Designing a minibinder against a DUF2911 domain-containing protein

The target was a DUF2911 domain-containing protein with this sequence: MKITPIIVTLLVFITFSSNVQAQKFSGLDKSPHDISYYRQENNASPVIKILYGRPQLRGRGIGKEIAPYGKLWRTGANEATEIQFYKDVMIGDSLITSGTYSLFTIPDKKEWTVILNNDIDVWGAYTYDPNQDVVRLKVPAETDKESLDALSIVFDDEKGHVEMAIGWGKTRVFVPITVAEKHAETEETEIENPSENESEELQQD

The starting minibinder had this sequence: SDDDDDEPVTAADYAFIAQALEAVAKNPRNGNFSDEEHTRLTIITQRLQKQDPELAKAVIALFKALQKQQ

The predicted pose of the binder on its target:
């Protein structure tokens, strides 16, 4: 017979919904996004930028509901953590070309798996596609006596190696990153020999 | 120890995917998921990727398509 009440209810919902988008300024997110840079010198342009949400423990421990052990994690809050390299880098045995990548991790008690993935602008981790991974690296999980309430990601430069430190609670992981050298002209002999060897290696295979 | 990724995808899990798709359609950026809902969805999509990779691809593509609505 008549389904007029259902149609009217739907029309009313549509009308009211359009008004909800009125301009409102947000308060601070409970897990705000923050940026850490690696610069080779204080006045230099960044070589690495990481953009990540900073959840807080608020009395919880890592490994159960937050940063669950053995499960993929966005390594942050809200949008997945993104790392931008302004130069090519080496992570593990993988050459990572300059560009922007999502950073996922799989936390565990004794080690974390660190994952860079080509799929960016991702909220959470539920759309993760492992076919888009560019590197997977297992790193030890260490315990510090100090507890960090907010997730923290920072860079350190020791002996010409970059180290990305991820800390939350008492857990610390350290990801070694080597910035690829652009200057290969310091060694004359290497310049002359490498191109010939590369051609021969390709043909030998 | 207990690998949730090896558990079968249940009827309740499929129903949750459907509810999550509807939530993202209404709020394309974050679906208004609580932390618990997000964790559940992440576990379910990883179970599905192990159990039926082609369906998992289709589901993920649909989530992304809904998120691109701007």
């Amino acid at each position: 017979m008549k389904i007029t009440p259902i149609i009217v209810t739907l029309l009313v919902f549509i009308t009211f919904s359009s008004n909800v988008q009125a301009q409102k300024f947000s308060g601070l997110d409970k897990s705000p996004h923050d940026i850490s840079y690696y610069r080779q010198e204080n006045n230099a342009s960044p070589v690495i930028k990481i953009l990540y949400g900073r959840p807080q423990l608020r009395g919880r421990g890592i490994g159960k509901e937050i940063a669950p052990y053995g499960k993929l994690w966005r390594t942050g809050a809200n949008e997945a953590t993104e790392i931008q390299f302004y130069k090519d880098v080496m992570i593990g045995d993988s050459l990572i070309t300059s560009g922007t990548y999502s950073l996922f991790t799989i936390p565990d008690k004794k080690e974390w798996t660190v994952i860079l993935n080509n799929d960016i602008d991702v909220w959470g981790a539920y759309t993760y596609d492992p076919n888009q991974d560019v590197v997977r690296l297992k790193v030890p999980a260490e315990t510090d006596k100090e507890s960090l309430d907010a997730l923290s990601i920072v860079f350190d430069d020791e002996k010409g190696h970059v180290e990305m430190a991820i800390g939350w609670g008492k857990t610390r992981v350290f990801v070694p990153i080597t910035v690829a050298e652009k200057h290969a002209e310091t060694e004359e002999t290497e310049i002359e020999n490498p191109s010939e060897n590369e051609s021969e290696e390709l043909q030998q295979d | 120890s207990d690998d949730d990724d090896d558990e079968p995808v249940t009827a309740a899990d499929y129903a949750f995917i459907a509810q999550a798709l509807e939530a993202v359609a209404k709020n394309p950026r974050n679906g208004n998921f609580s932390d618990e809902e997000h964790t559940r969805l992440t576990i379910i999509t990883q179970r599905l990727q192990k159990q039926d990779p082609e369906l998992a691809k289709a589901v993920i593509a649909l989530f992304k398509a809904l998120q691109k609505q701007q």

Every structure and binding outcome described here was predicted by computer rather than measured.

The first design put R29N and N30Q into a binder loop, and the result was a weaker predicted binder. In the parent, the best design so far, Arg29 formed a salt bridge with the target's Glu79, and Asn30 rested against the target's Trp123. The variant could not be placed reliably on the target. Losing the arginine's charge was a plausible cause, but the two substitutions were not tested apart.

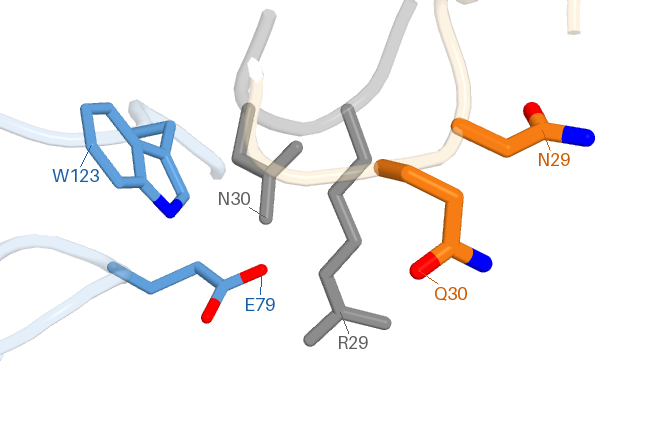
R29N and N30Q overlaid on the parent's pose, with old side chains in gray, new ones in orange and the target's Glu79 and Trp123 in blue. Only one of the repeated predictions is pictured each time, with dashes for its possible hydrogen bonds; the discussion ignores those that don't recur across predictions.

The predicted outcome of Q49L, in the binder's second helix, was no real change in binding. Gln49 had donated a hydrogen bond to the backbone of the target's Tyr128, whereas leucine only grazed Tyr128 and Pro130. That bond apparently added little, perhaps because water could satisfy the same groups. The parent was retained.

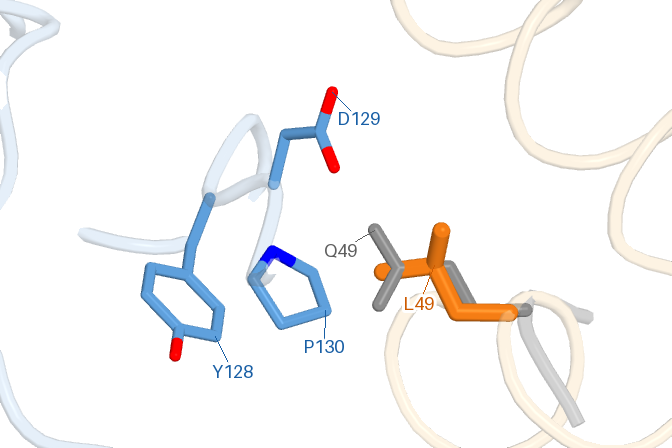
Q49L beside the target's Tyr128, Asp129 and Pro130.

With R29N and L41W together, predicted affinity decreased sharply. The binder's Leu41 had lain against the target's Tyr126, and the variant had no dependable bound structure. Tryptophan may have been too bulky for that space, although the charge that paired with the target's Glu79 was removed here too.

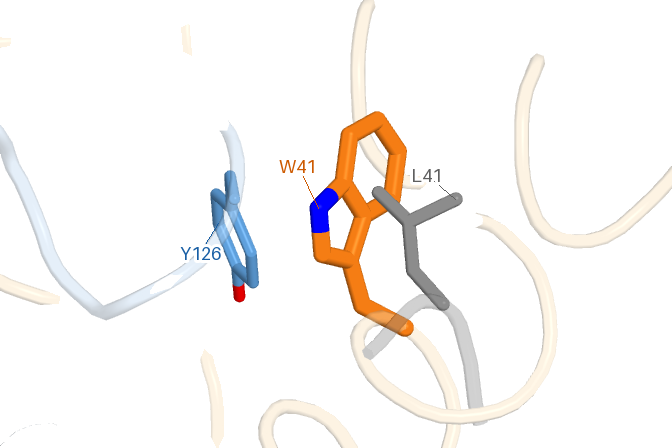
L41W next to the target's Tyr126.

Given D5N and H38D, modelled binding rose steeply, and this design became the parent. Binder position 5 made no lasting contact before or after. In the second helix, His38 had hydrogen bonded to the target's Arg74 and to the backbone of Ala125. Asp38 formed a salt bridge with Arg74, bonded to the backbones of Ala125 and Tyr126, and stayed against Trp123 and Gly124. The binder's Asp35 also gained a salt bridge to Arg74. A carboxylate suits a site lined by an arginine and backbone NH groups, so H38D was the likelier contributor, though this design did not isolate it.

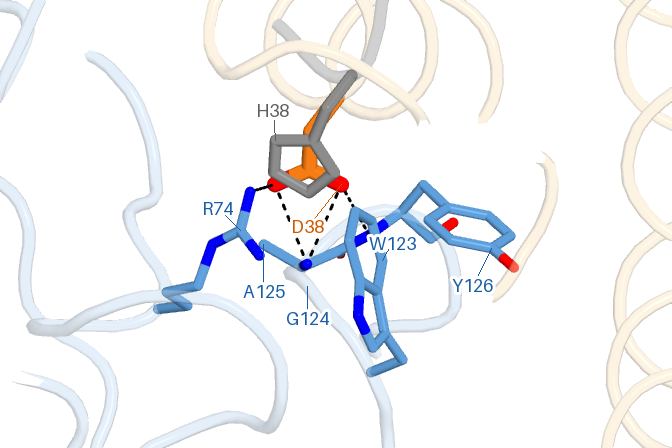
H38D among the target's Arg74, Trp123, Gly124, Ala125 and Tyr126.

In the computed complex, a design carrying F33L and D38N bound less favorably than the new parent. Leucine at binder position 33 still lay against the target's Trp123 and Tyr126, as phenylalanine had. Asn38 kept only the hydrogen bond to the target's Ala125 backbone, so the visible losses, including the salt bridge, centered on position 38.

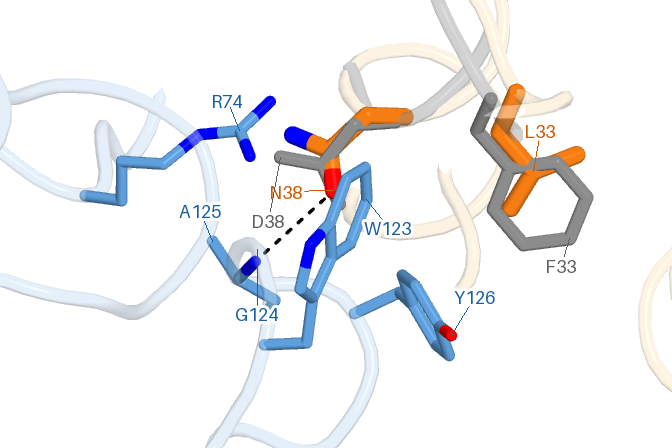
F33L and D38N with the target's Arg74 and the stretch from Trp123 to Tyr126.

Swapping in N30G and Q46E left a binder predicted to bind much like the parent, and neither substitution was kept. Gly30 only skimmed the target's Trp123 and Tyr126, where asparagine had leaned on Trp123. Binder residue 46 brushed the target's Leu72 and Tyr128 as either glutamine or glutamate. Neither original side chain seemed essential in this setting.

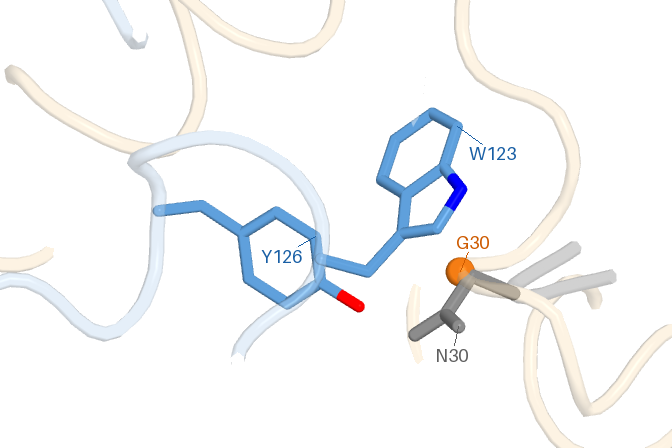
N30G near the target's Trp123 and Tyr126.

The outcome of D35L with L41R was a large loss of predicted binding. No trustworthy arrangement of the complex emerged, but chemistry suggested two problems. Leu35 could not replace the aspartate's salt bridge to the target's Arg74, and Arg41 put a charge where leucine had covered part of the target's Tyr126. Either or both could have been responsible.

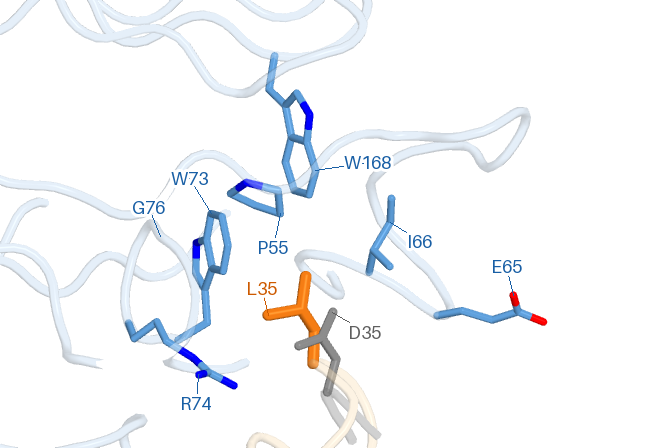
D35L with nearby target residues, including Glu65, Ile66, Trp73 and Arg74.

With D38N alone, predicted affinity decreased. Asn38 still touched the target's Trp123 and bonded to the Ala125 backbone, but it lost the salt bridge to Arg74, the bond to the Tyr126 backbone and the contact with Gly124. Asparagine is nearly the same shape as aspartate, yet it is neutral and replaces an acceptor oxygen with a donor group. The comparison pointed to the carboxylate itself, and suggested that D38N could account for the earlier loss alongside F33L.

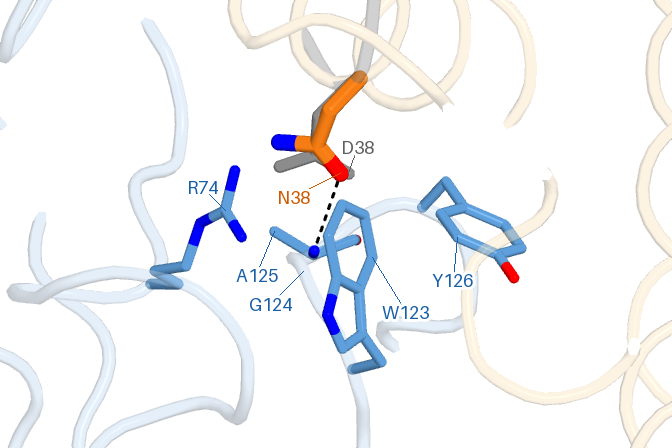
D38N facing the target's Arg74 and residues Trp123 through Tyr126.

Given D38H and Q46E, computed binding dropped steeply. The variant's position on the target was too uncertain for its contacts to be read. Since Q46E had been tolerated alongside N30G, the return to histidine was the likelier cause: it took away the negative charge facing the target's Arg74.

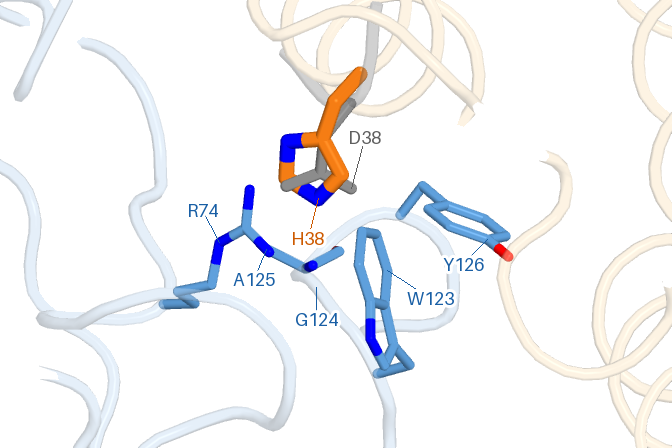
D38H with the target's Arg74, Trp123, Gly124, Ala125 and Tyr126.

In the modelled complex, the N30I design bound less favorably than the parent. Ile30 made only glancing contact with the target's Trp123, and a new hydrogen bond from the binder's Thr42 to the target's Ala125 backbone did not compensate. Glycine had loosened the same contact without an evident penalty, so that loss alone was a poor explanation. A bulky, branched side chain may have suited the binder's loop badly.

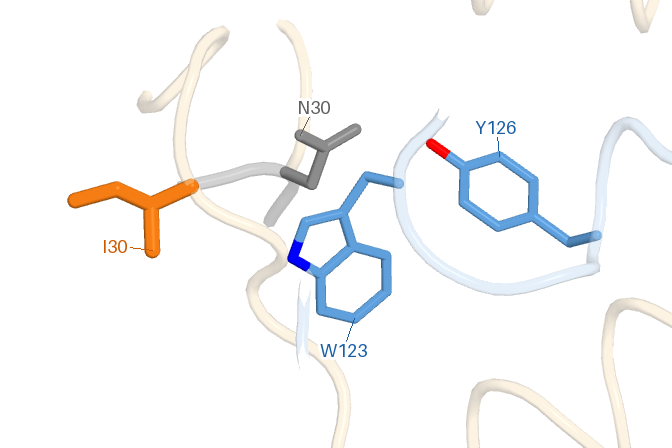
N30I beside the target's Trp123 and Tyr126.

Swapping in T39L produced a stronger predicted binder, which became the parent. Thr39, on the second helix, had hardly reached the target's Pro68 and Lys71, while leucine settled against them. A proline ring and the carbon stem of a lysine both offer nonpolar surface, which the longer, hydrophobic side chain probably buried more effectively.

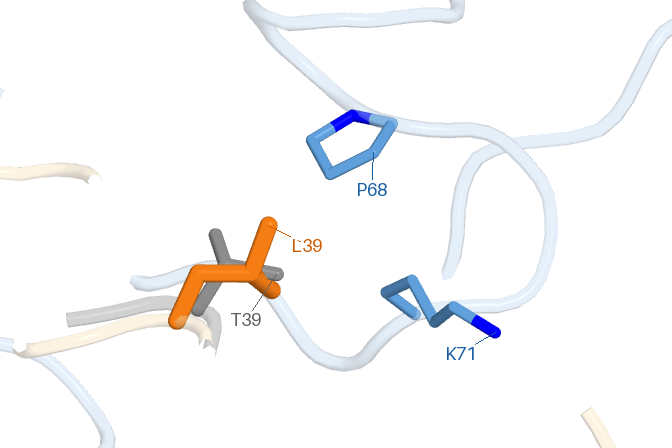
T39L next to the target's Pro68 and Lys71.

The outcome of F33L and D38N, tried now on the Leu39 parent, was a large loss of predicted binding. Leu33 again preserved contact with the target's Trp123 and Tyr126, and Asn38 again gave up the Arg74 salt bridge and the Tyr126 backbone bond. The binder's Thr42 and Lys64 picked up contacts with the target's Tyr126 and Thr127, respectively, but extra packing apparently could not stand in for the carboxylate.

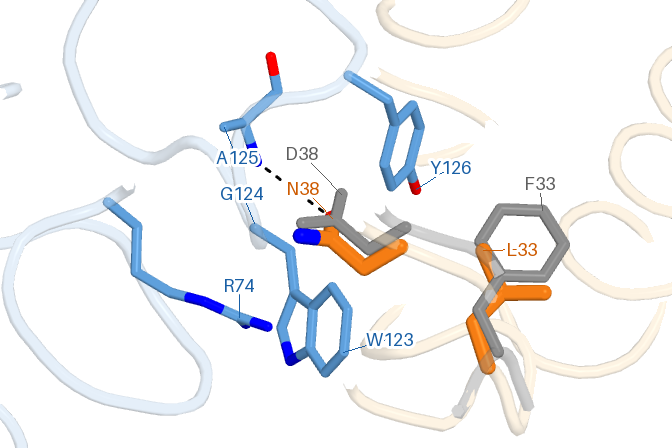
F33L and D38N beside the target's Arg74 and the segment from Trp123 to Tyr126.

With N30A and S34M, predicted affinity was maintained, and the parent stayed. Both original residues had touched the target's Trp123, Ser34 only faintly, and neither replacement held a consistent contact. The binder's Phe33 and Asp38 also stopped packing against Trp123. Instead, its Asn32 met that residue, and the backbones of its Gly31 and Phe33 hydrogen bonded to the target's Tyr126 and Trp123, respectively. The loop seemed able to trade one set of contacts for another.

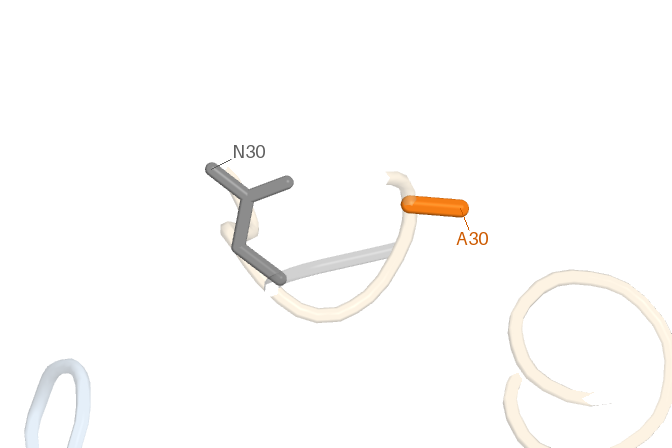
N30A, with the parent binder overlaid on the variant's pose and no target residue near enough to draw.

Given L21K and Q49L, predicted binding rose, and both were carried forward. Position 21, in the binder's first helix, had no persistent target contact as either residue. Leu49 gave up glutamine's bond to the target's Tyr128 backbone and only brushed Tyr128 and Pro130. Elsewhere, the binder's Asn30 gained packing and a hydrogen bond with the target's Tyr126, and Asp35 gained a salt bridge to the target's Arg60, while Asp38 stopped packing against Tyr126. The benefit may have come from a small shift in how the binder sat. Q49L had been neutral in the starting design, but L21K was never tried alone, so the credit remained unsettled.

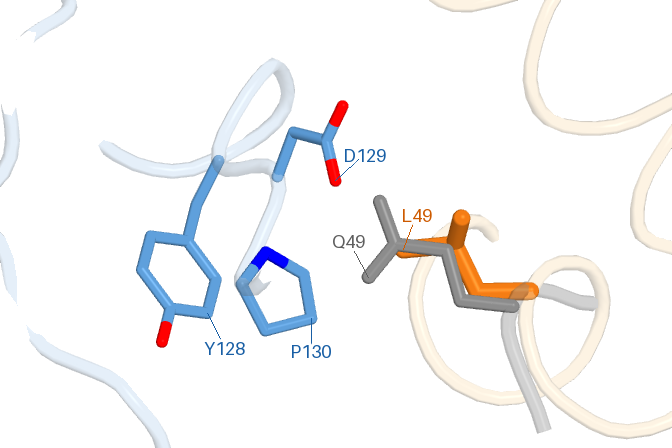
Q49L with the target's Tyr128, Asp129 and Pro130.

In the computed complex, the D38W design bound far less favorably than this parent. Tryptophan lay against the target's Trp123 and Tyr126 but made none of aspartate's polar interactions. The binder's Asn30 also lost its hold on Tyr126, and its Phe33 came off Trp123, suggesting that the large ring disturbed the neighboring loop.

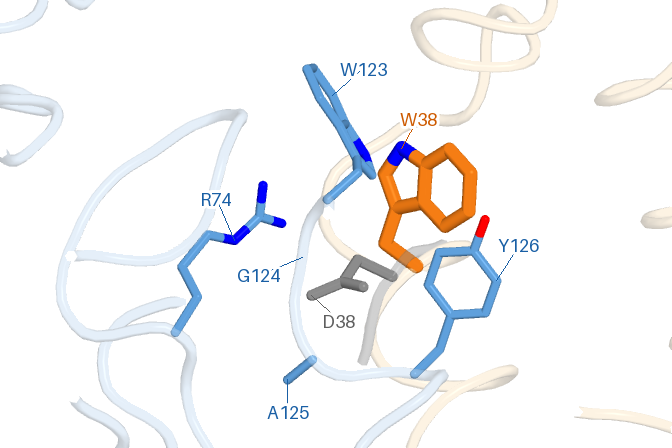
D38W among the target's Arg74 and residues Trp123 through Tyr126.

Swapping in D35Y and D38I gave a far weaker predicted binder. In the parent, both aspartates paired with the target's Arg74, and Asp35 also reached Arg60 and rested on Ile66. The variant found no convincing placement, plausibly because it had removed both acidic side chains from this positively charged patch.

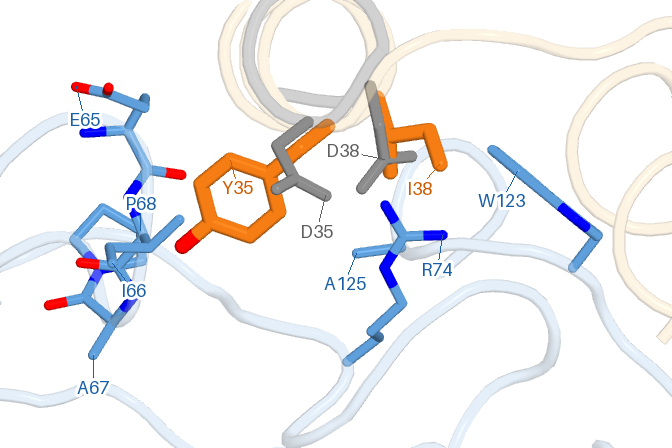
D35Y and D38I overlaid on the parent's pose, with target residues including Ile66, Arg74, Trp123 and Ala125.

The outcome of I60V, in the binder's third helix, was a large loss of predicted binding. Valine, just one carbon smaller, still touched the target's Thr127, while the binder's Asp38 lost its hydrogen bond to the target's Tyr126 backbone. Altered helix packing might have linked the two sites, but the contacts did not fully explain so large an effect.

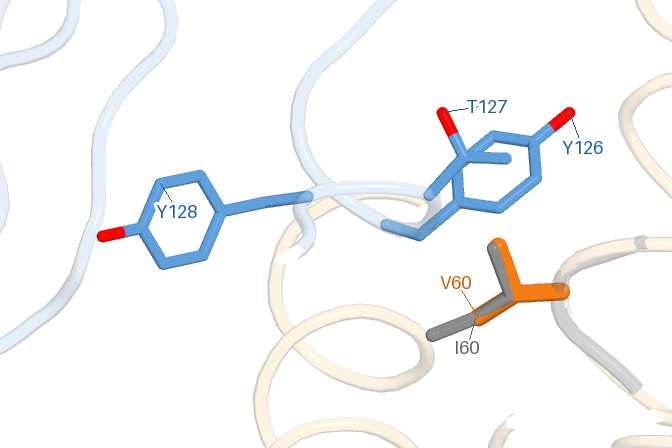
I60V beside the target's Tyr126, Thr127 and Tyr128.

The best design overall carried D5N, L21K, H38D, T39L and Q49L. It was predicted to bind far better than the starting design, with a confidently modelled interface.

Its sequence was: SDDDNDEPVTAADYAFIAQAKEAVAKNPRNGNFSDEEDLRLTIITQRLLKQDPELAKAVIALFKALQKQQ

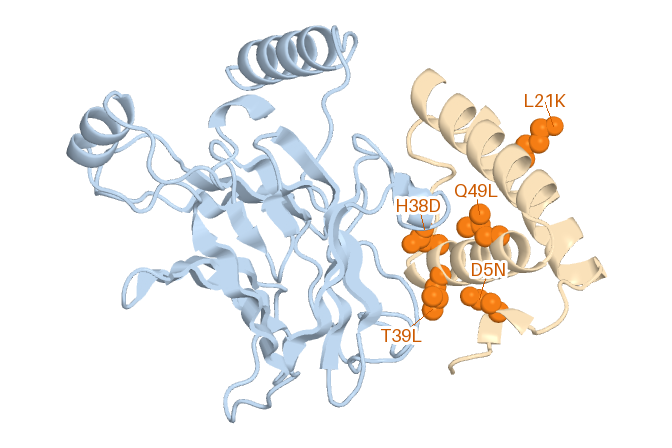
The final complex, with the target in pale blue, the binder in pale orange and the side chains changed from the start as orange spheres.

Above all, the predictions favored aspartate at binder position 38, where it paired with the target's Arg74 and accepted hydrogen bonds from the Ala125 and Tyr126 backbones. Asparagine and tryptophan each did worse alone, as did histidine and isoleucine in combinations. Asp35 extended the charge pairing to the target's Arg60, although it was never changed on its own. The predictions also favored leucine at 39, against the target's Pro68 and Lys71, and isoleucine over valine at 60, against its Thr127.

The favored design surrounded the target's Tyr126 with hydrophobic Phe33, Leu41 and Phe63, and hydrogen bonded to it through Asn30, Thr42, Thr45 and Gln67. Binder positions 34, 46 and 49 looked more forgiving, and position 30 accepted glycine or alanine in paired substitutions. By these predictions, a binder for this target should keep its acidic pair and its snug hydrophobic contacts, and avoid isoleucine at 30, any loss of the carboxylate at 38 and, more tentatively, a bulky or charged residue at 41 or the removal of Arg29.